# Designing a nanobody against a Nuclear RNA export factor 2–Panoramix fusion

The target is a fusion of Nuclear RNA export factor 2 and Panoramix from Drosophila melanogaster.

Target sequence: SQAEEDSLDVKDHKLLLFQEVTGLISTWVTSIVEEADWDFERALKLFIQKNADHEIPDLAFAKLGSHMNTVNLSKADKRSLAVARAELVLEQIQQKAN

Starting nanobody, numbered sequentially like the target: QVQLVESGGGLVQAEGSLRLSCLVSGDIPDDYFLGWYRQAPGKQREFVARITSYDGTDYADSVRGRFTISKDNSKKTLYLQMGSLQPEDTAVYYCRLLARDGYWGQGTQVTVSS

Backbone model:
């Protein structure tokens, strides 16, 4: 039978996925996703904007690489990777909309 | 592994107040989302309130201004202070910790009589 998902799990999934993409700690994840009104594409755009505006401290990227080998990643490398991943995901979302 | 145990539910009259607790034990991650969810009879489980490991909070519109989520890290306890209770708030209330894995408590019944 098909797997059943409720509306509860959609928001939880968005939080976890956004954290996975950006590497941001939970407070920054919820702040951005809520400001974006739970629109995942808008949240990615907002993340990129806030980073470019120097609003996100290096310490916020503490979750990047929890699944990846982070032994050799500097704070600057973590930020750069997070932005690159966010841009890639955003591009994929925009291509599917066409 | 994480365990969640809710308490503090009961019967309360409309306009009354109740404080729910959720004891969090086990291998608690350093970064997480903690929340309260509820399920009324015949309805799907719905989000009530969320707090992060860094104390960011978020509320469902139906409870904003009436409920307050908080936590005490030293006691490993999540709280939900519920005020101005109405019969529509009657539900089983569940605690959830969300990180890499998601964990649920077994729930505590809140009944609001008119």
């Amino acid at each position: 039978s098909q797997a059943e998902e409720d509306s509860l799990d959609v928001k939880d999934h968005k939080l976890l996925l956004f954290q996975e993409v950006t590497g941001l700690i939970s407070t920054w994840v919820t702040s951005i996703v809520e400001e974006a009104d739970w629109d995942f594409e808008r949240a990615l755009k907002l993340f990129i904007q806030k980073n470019a505006d120097h609003e996100i401290p290096d310490l916020a990227f503490a979750k990047l690489g929890s699944h990846m080998n982070t032994v050799n990643l500097s704070k600057a490398d973590k930020r750069s990777l997070a932005v690159a991943r966010a841009e890639l995901v955003l591009e994929q979302i925009q291509q599917k909309a066409n | 592994q994480v365990q969640l145990v809710e308490s503090g539910g009961g019967l309360v009259q409309a306009e009354g107040s109740l404080r729910l607790s959720c004891l969090v034990s086990g291998d608690i991650p350093d970064d997480y989302f903690l929340g309260w969810y509820r399920q009324a009879p015949g309805k799907q489980r719905e989000f009530v309130a969320r707090i992060t490991s860094y104390d960011g909070t978020d509320y469902a519109d139906s409870v904003r201004g009436r409920f307050t989520i908080s936590k005490d890290n030293s006691k490993k306890t999540l709280y939900l202070q519920m005020g101005s209770l109405q019969p529509e708030d009657t539900a089983v209330y569940y605690c959830r910790l969300l990180a890499r894995d998601g964990y649920w408590g077994q729930g505590t019944q809140v009944t609001v009589s008119s």

Every structure and effect described here is predicted, and none rests on a binding measurement.

## The CDR3 and CDR1 loops

What happens when the binder's CDR3 changes from L to V at position 98? Predicted affinity is far lower. L98 rests against the target's helical residues D12 and L16, whereas the valine variant has no reliable placement on the target. The shorter side chain may be unable to reach that surface.

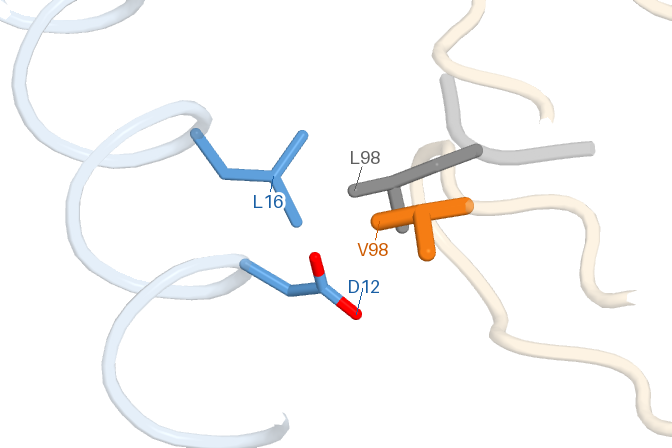
L to V at position 98 beside target D12 and L16, with the old side chain gray, the new one orange and target residues blue. Dashes in these pictures mark polar contacts in a single prediction; the discussion ignores those that don't recur across predictions.

How does D to N at position 31, in CDR1, fare? The calculation strongly disfavors it. D31 hydrogen-bonds to target Q19 and to both the side chain and backbone of S26, while lying against I25 and K63. With asparagine, no convincing complex emerges. The two residues are similar in shape, so the carboxylate itself probably matters.

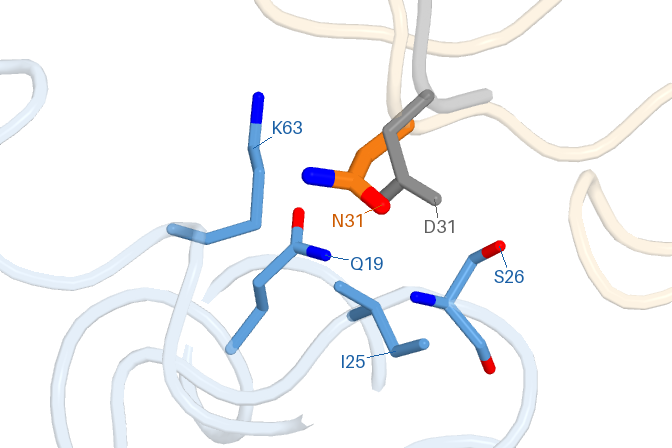
D to N at position 31, overlaid on the earlier pose near target Q19, I25, S26 and K63.

What about combining R to H at position 50, D to K at 58, R to N at 96 and L to K at 98? The set is computed to be highly unfavorable. Binder R50 and R96 both form salt bridges with target D12, and R96 also reaches D9, while D58 sits near the like-charged E34. The variant cannot be placed with confidence. Removing both arginines from an acidic patch is a plausible cause, but no single mutation can be blamed.

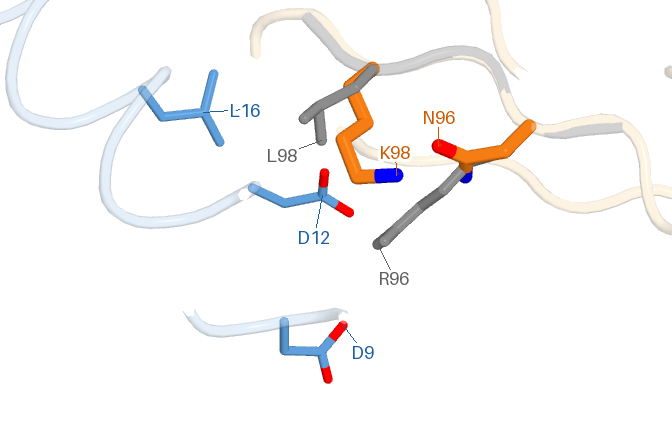
L to K at position 98 and R to N at 96, overlaid on the earlier pose near target D9, D12 and L16.

Back in CDR1, what does F to W at position 33 do? The modelled interface improves, and this becomes the running best. F33 lies against target L15, S26, V29 and T30. Tryptophan keeps the first three contacts, reaches Q19 and hydrogen-bonds to T30. A larger ring with a hydrogen-bond donor seems to suit this partly polar surface. Nearby, binder D30 gains a salt bridge with target K63.

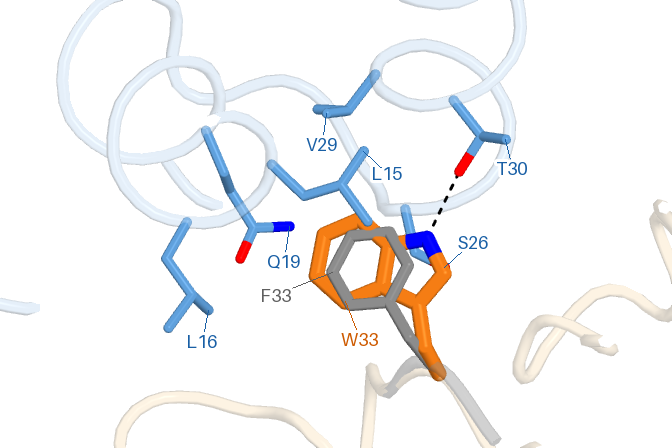
F to W at position 33 among target L15, L16, Q19, S26, V29 and T30.

## CDR2 and the loops beside it

With W33 in place, how does G to S at position 56 turn out? Predicted affinity is higher, and the serine is carried forward. This CDR2 glycine only grazes target T27. Serine supplies a side chain that presses against the threonine and hydrogen-bonds to it, which likely explains the gain.

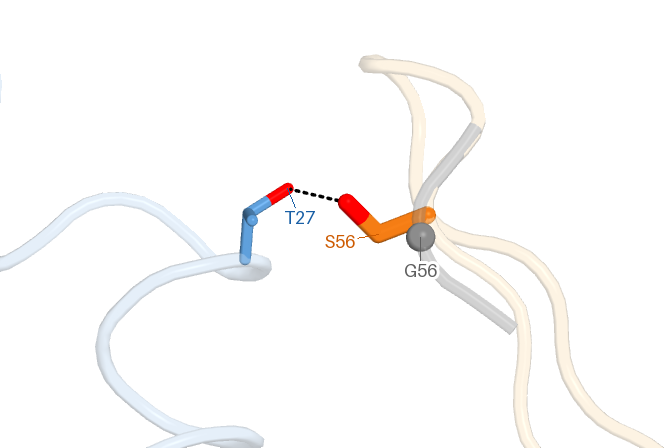
G to S at position 56 next to target T27.

What if the next round reverses an earlier step, with W to F at position 33? The modelled interface deteriorates sharply. The contact with target Q19 and the hydrogen bond to T30 disappear, and a new salt bridge between binder R50 and target E34 does not compensate. Both directions of this swap therefore favor tryptophan.

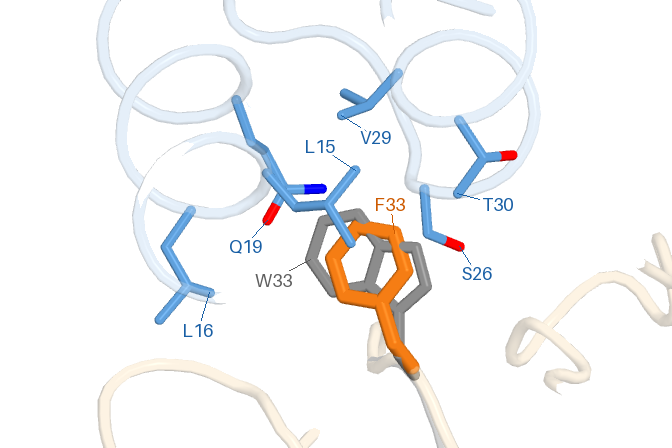
W to F at position 33 among target L15, L16, Q19, S26, V29 and T30.

What is the effect of L to H at position 98? It is predicted to be strongly deleterious. Histidine still touches target D12 and L16, but binder R96 loses its salt bridge to D9 and binder W104 leaves target L8. A flat, polar ring may fit less well than leucine and disturb its neighbors.

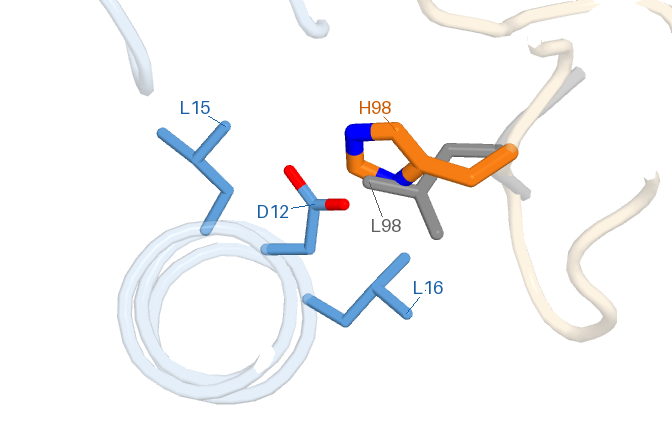
L to H at position 98 near target D12, L15 and L16.

How does the design respond to D to E at position 30, D to S at 31, S to N at 56 and D to K at 58? Predicted affinity falls steeply. The mutations alter the binder residues facing target K63, Q19, S26, T27 and E34, and the model finds no dependable binding arrangement. Losing D31 could be enough, given the asparagine result, though this round cannot separate the causes.

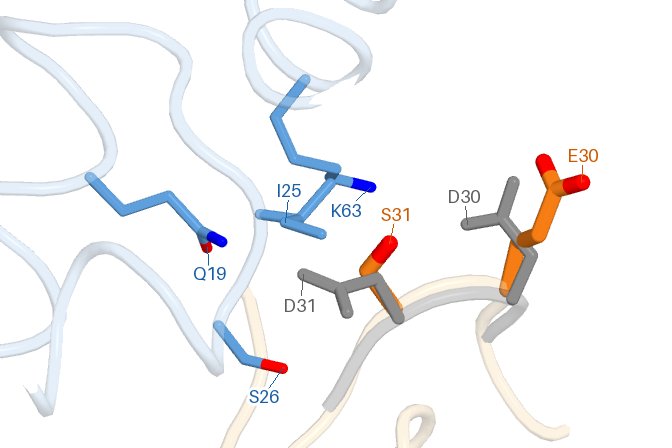
D to S at position 31 and D to E at 30, overlaid on the earlier pose near target Q19, I25, S26 and K63.

In CDR2, what comes of T to H at position 52? This is computed to be very unfavorable. T52 sits against target S26 and hydrogen-bonds to T27. Histidine contacts T30 instead, and binder S56 also loses its hydrogen bond to T27, suggesting that the loop's fit at the start of this helix is disrupted.

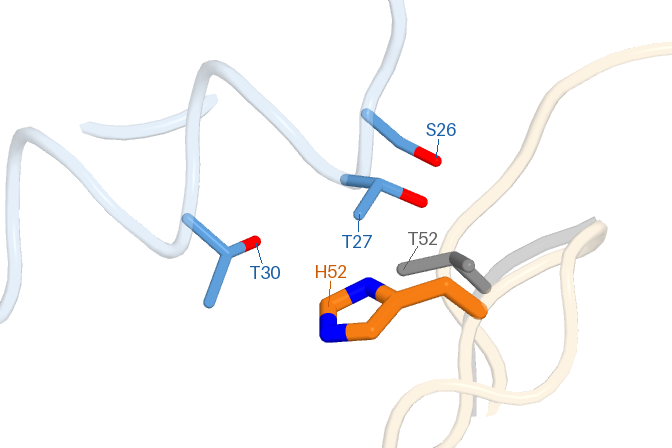
T to H at position 52 near target S26, T27 and T30.

Where does L to T at position 98 lead? It is heavily disfavored by the calculation. Threonine hydrogen-bonds to target D12 and still touches L16, yet the binder again loses the R96 bridge to D9 and the W104 contact with L8. An added hydrogen bond apparently cannot replace leucine's nonpolar bulk and shape.

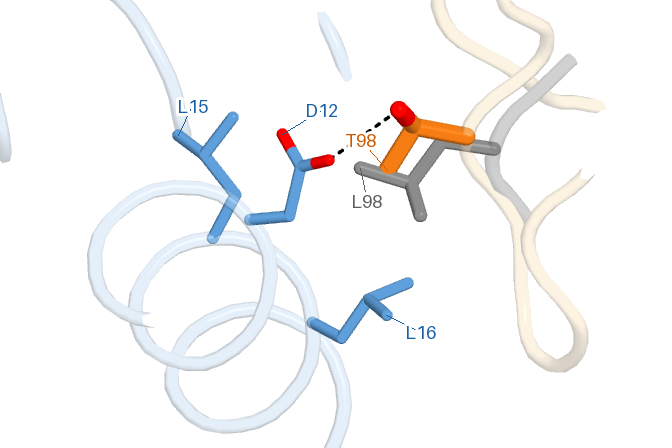
L to T at position 98 near target D12, L15 and L16.

## The helix from S26 to E34, and CDR3

What does S to K at position 56 bring? It is predicted to be beneficial, giving a new running best. Lysine gives up serine's hydrogen bond but stretches along target T27, T30 and S31 to form a salt bridge with E34. Its length and charge appear well matched to this helix. Binder Y37 also gains packing against target D12, and binder T52 against T27. The R96 bridge to D9 is lost here too, so that bridge seems dispensable.

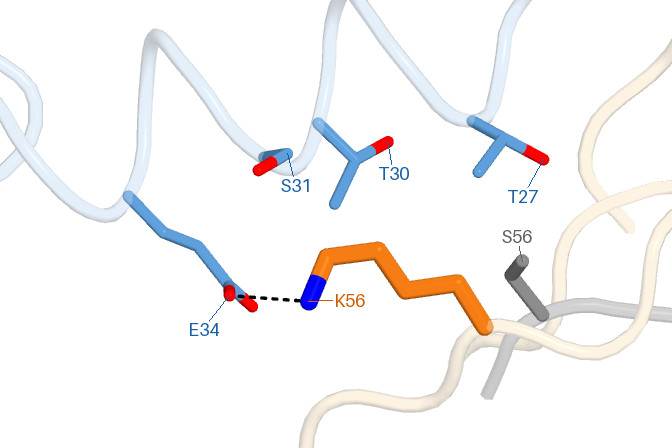
S to K at position 56 alongside target T27, T30, S31 and E34.

Does A to T at position 99, in CDR3, make a difference? The mutation is predicted to be neutral and is not kept. Both residues only brush target L16, so the position probably contributes little.

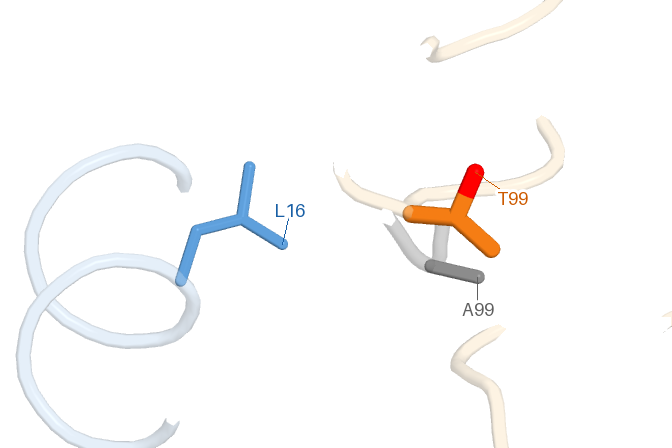
A to T at position 99 near target L16.

And D to H at position 58, in CDR2? Predicted affinity is lower. Histidine removes a negative charge near target E34 and packs against T30 and E34. However, binder K56 loses its contacts with T30 and S31, and binder Y37 its packing on D12. The ring may compete with the lysine for the same stretch of helix.

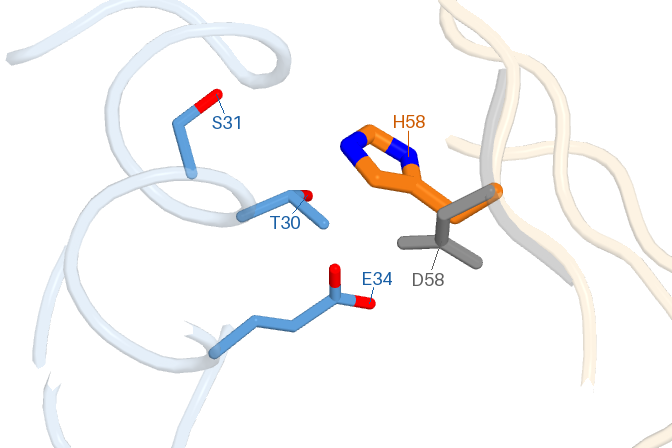
D to H at position 58 near target T30, S31 and E34, with the old binder overlaid on the new pose.

What follows from T to Y at position 52? Predicted affinity is about the same, and the running best stays. Tyrosine leaves target S26 and T27 for T30 and W38, and the nanobody shifts. Binder D58 gains a salt bridge with target K11, while binder Y32 loses its backbone hydrogen bond to S26, Y37 its packing on D12, and R50 its contact with L15. The gains and losses seem to cancel.

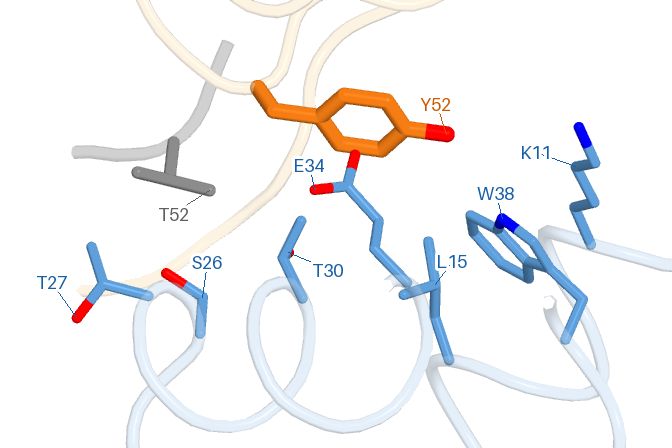
T to Y at position 52 with target K11, L15, S26, T27, T30, E34 and W38.

What is the result of Y to F at position 32, Y to G at 54, D to S at 58 and A to T at 99 together? The combination is computed to be favorable, and all four join the running best. Binder F32 keeps the backbone hydrogen bond to target S26, G54 gives up tyrosine's contact with I25, and T99 still only skims L16. S58 replaces a like-charge encounter with a hydrogen bond to target E34, and binder R100 gains a salt bridge with E20. These last two interactions could explain the improvement, but no individual mutation can be credited.

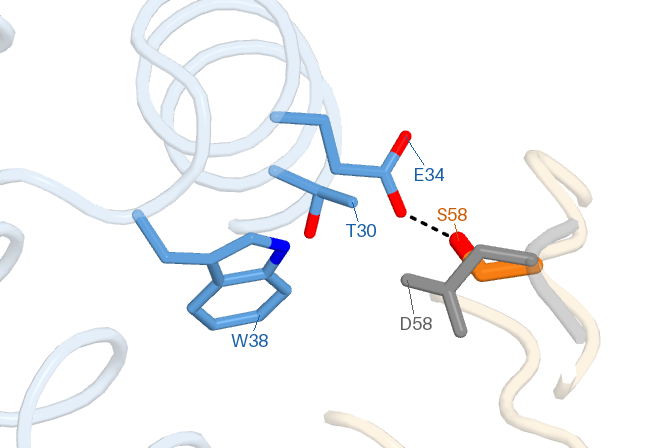
D to S at position 58 near target T30, E34 and W38.

## Across the three binding loops

How do T to V at position 52, S to K at 58, L to I at 98 and R to E at 100 perform as a set? The calculation disfavors them by a wide margin, and no trustworthy pose results. Valine lacks the hydroxyl that bonds to target T27, and E100 would face the like-charged E20. The binder residues contacting E34 and L16 change as well, so responsibility is unclear.

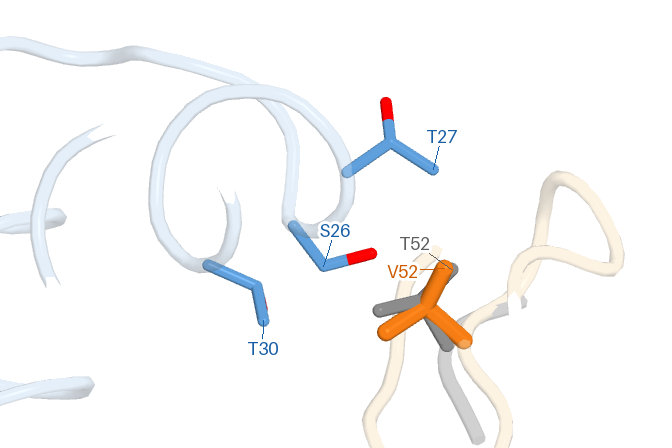
T to V at position 52 near target S26, T27 and T30.

What about W to Q at position 33, T to Q at 52, K to Q at 56 and L to K at 98? Predicted affinity is much lower. The set removes the binder's nonpolar packing on target L15, V29 and L16, the threonine bonded to T27 and the charge paired with E34. The variant's position on the target becomes uncertain, and any of these losses could contribute.

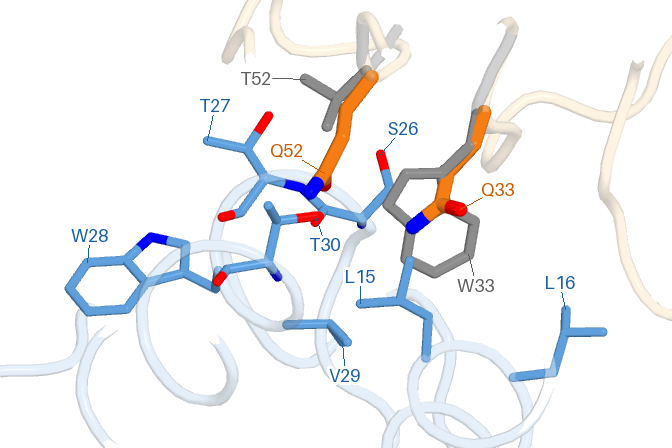
W to Q at position 33 and T to Q at 52, overlaid on the earlier pose near target L15, S26, T27, V29 and T30.

Taken alone, what does T to L at position 52 do? The modelled interface deteriorates greatly. Leucine trades target S26 and T27 for packing and a backbone hydrogen bond at T30, while binder K56 loses its packing on T27, T30 and S31. All three larger residues tried singly at 52 move toward T30, and only tyrosine breaks even, perhaps because it reaches W38 in a shifted pose.

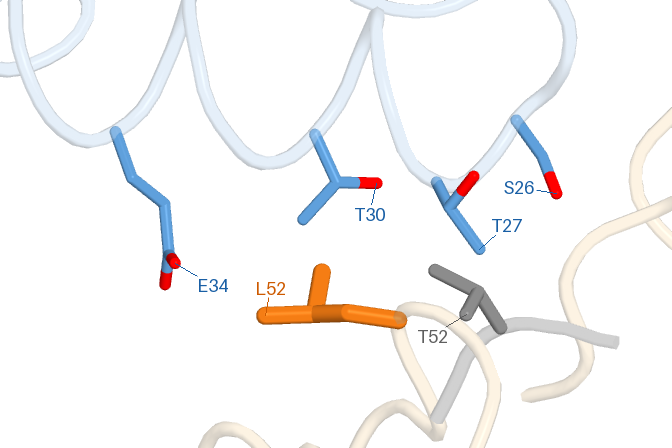
T to L at position 52 near target S26, T27, T30 and E34.

In CDR1, how does D to K at position 31 play out? It is predicted to be severely deleterious, with no credible complex. Lysine cannot accept the hydrogen bonds that aspartate's side chain can at target Q19 and S26, and it would put positive charge near K63. As with asparagine, the missing carboxylate is the likely cause.

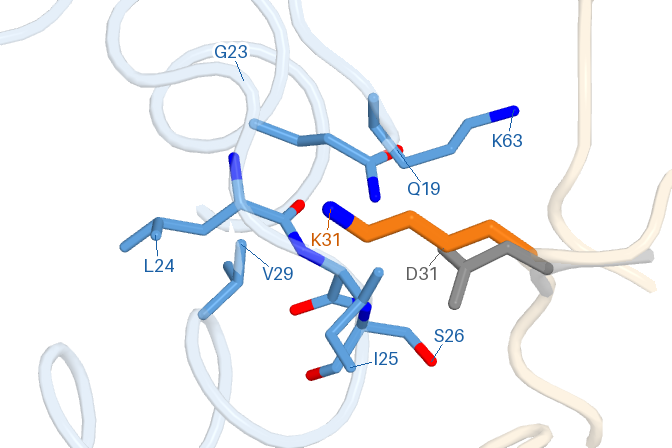
D to K at position 31, overlaid on the earlier pose near target Q19, I25, S26 and K63.

## What this target wants from a binder

The best design overall carries F32, W33, G54, K56, S58 and T99. Its predicted affinity is far higher than the starting nanobody's, and its interface is modelled with confidence.

Final sequence: QVQLVESGGGLVQAEGSLRLSCLVSGDIPDDFWLGWYRQAPGKQREFVARITSGDKTSYADSVRGRFTISKDNSKKTLYLQMGSLQPEDTAVYYCRLLTRDGYWGQGTQVTVSS

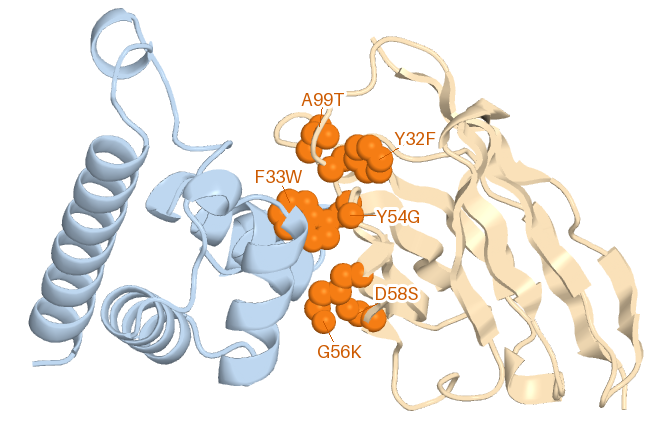
The final complex, with the target pale blue, the binder pale orange and side chains that differ from the start shown as orange spheres.

In CDR1, the predictions favor aspartate at 31 for the hydrogen bonds to target Q19 and S26, and tryptophan at 33 to cover L15 and V29 while bonding to T30. In CDR2, they favor a small hydroxyl-bearing threonine at 52 against T27 and a long, positive lysine at 56 reaching E34. Serine at 58 fits beside that lysine, although it is tested only in combination. In CDR3, leucine at 98, against D12 and L16, is preferred to every alternative tried.

Binder R50 and R96 pair with target D12, and R100 with E20, so positive charge looks appropriate there, though none is mutated alone. Position 99 appears indifferent to alanine or threonine.

The predictions argue against removing the carboxylate at 31, shrinking the ring at 33, putting shorter or polar residues at 98, and using histidine at 58 or histidine or leucine at 52. A new contact is not enough for a predicted gain, especially when neighboring residues lose theirs.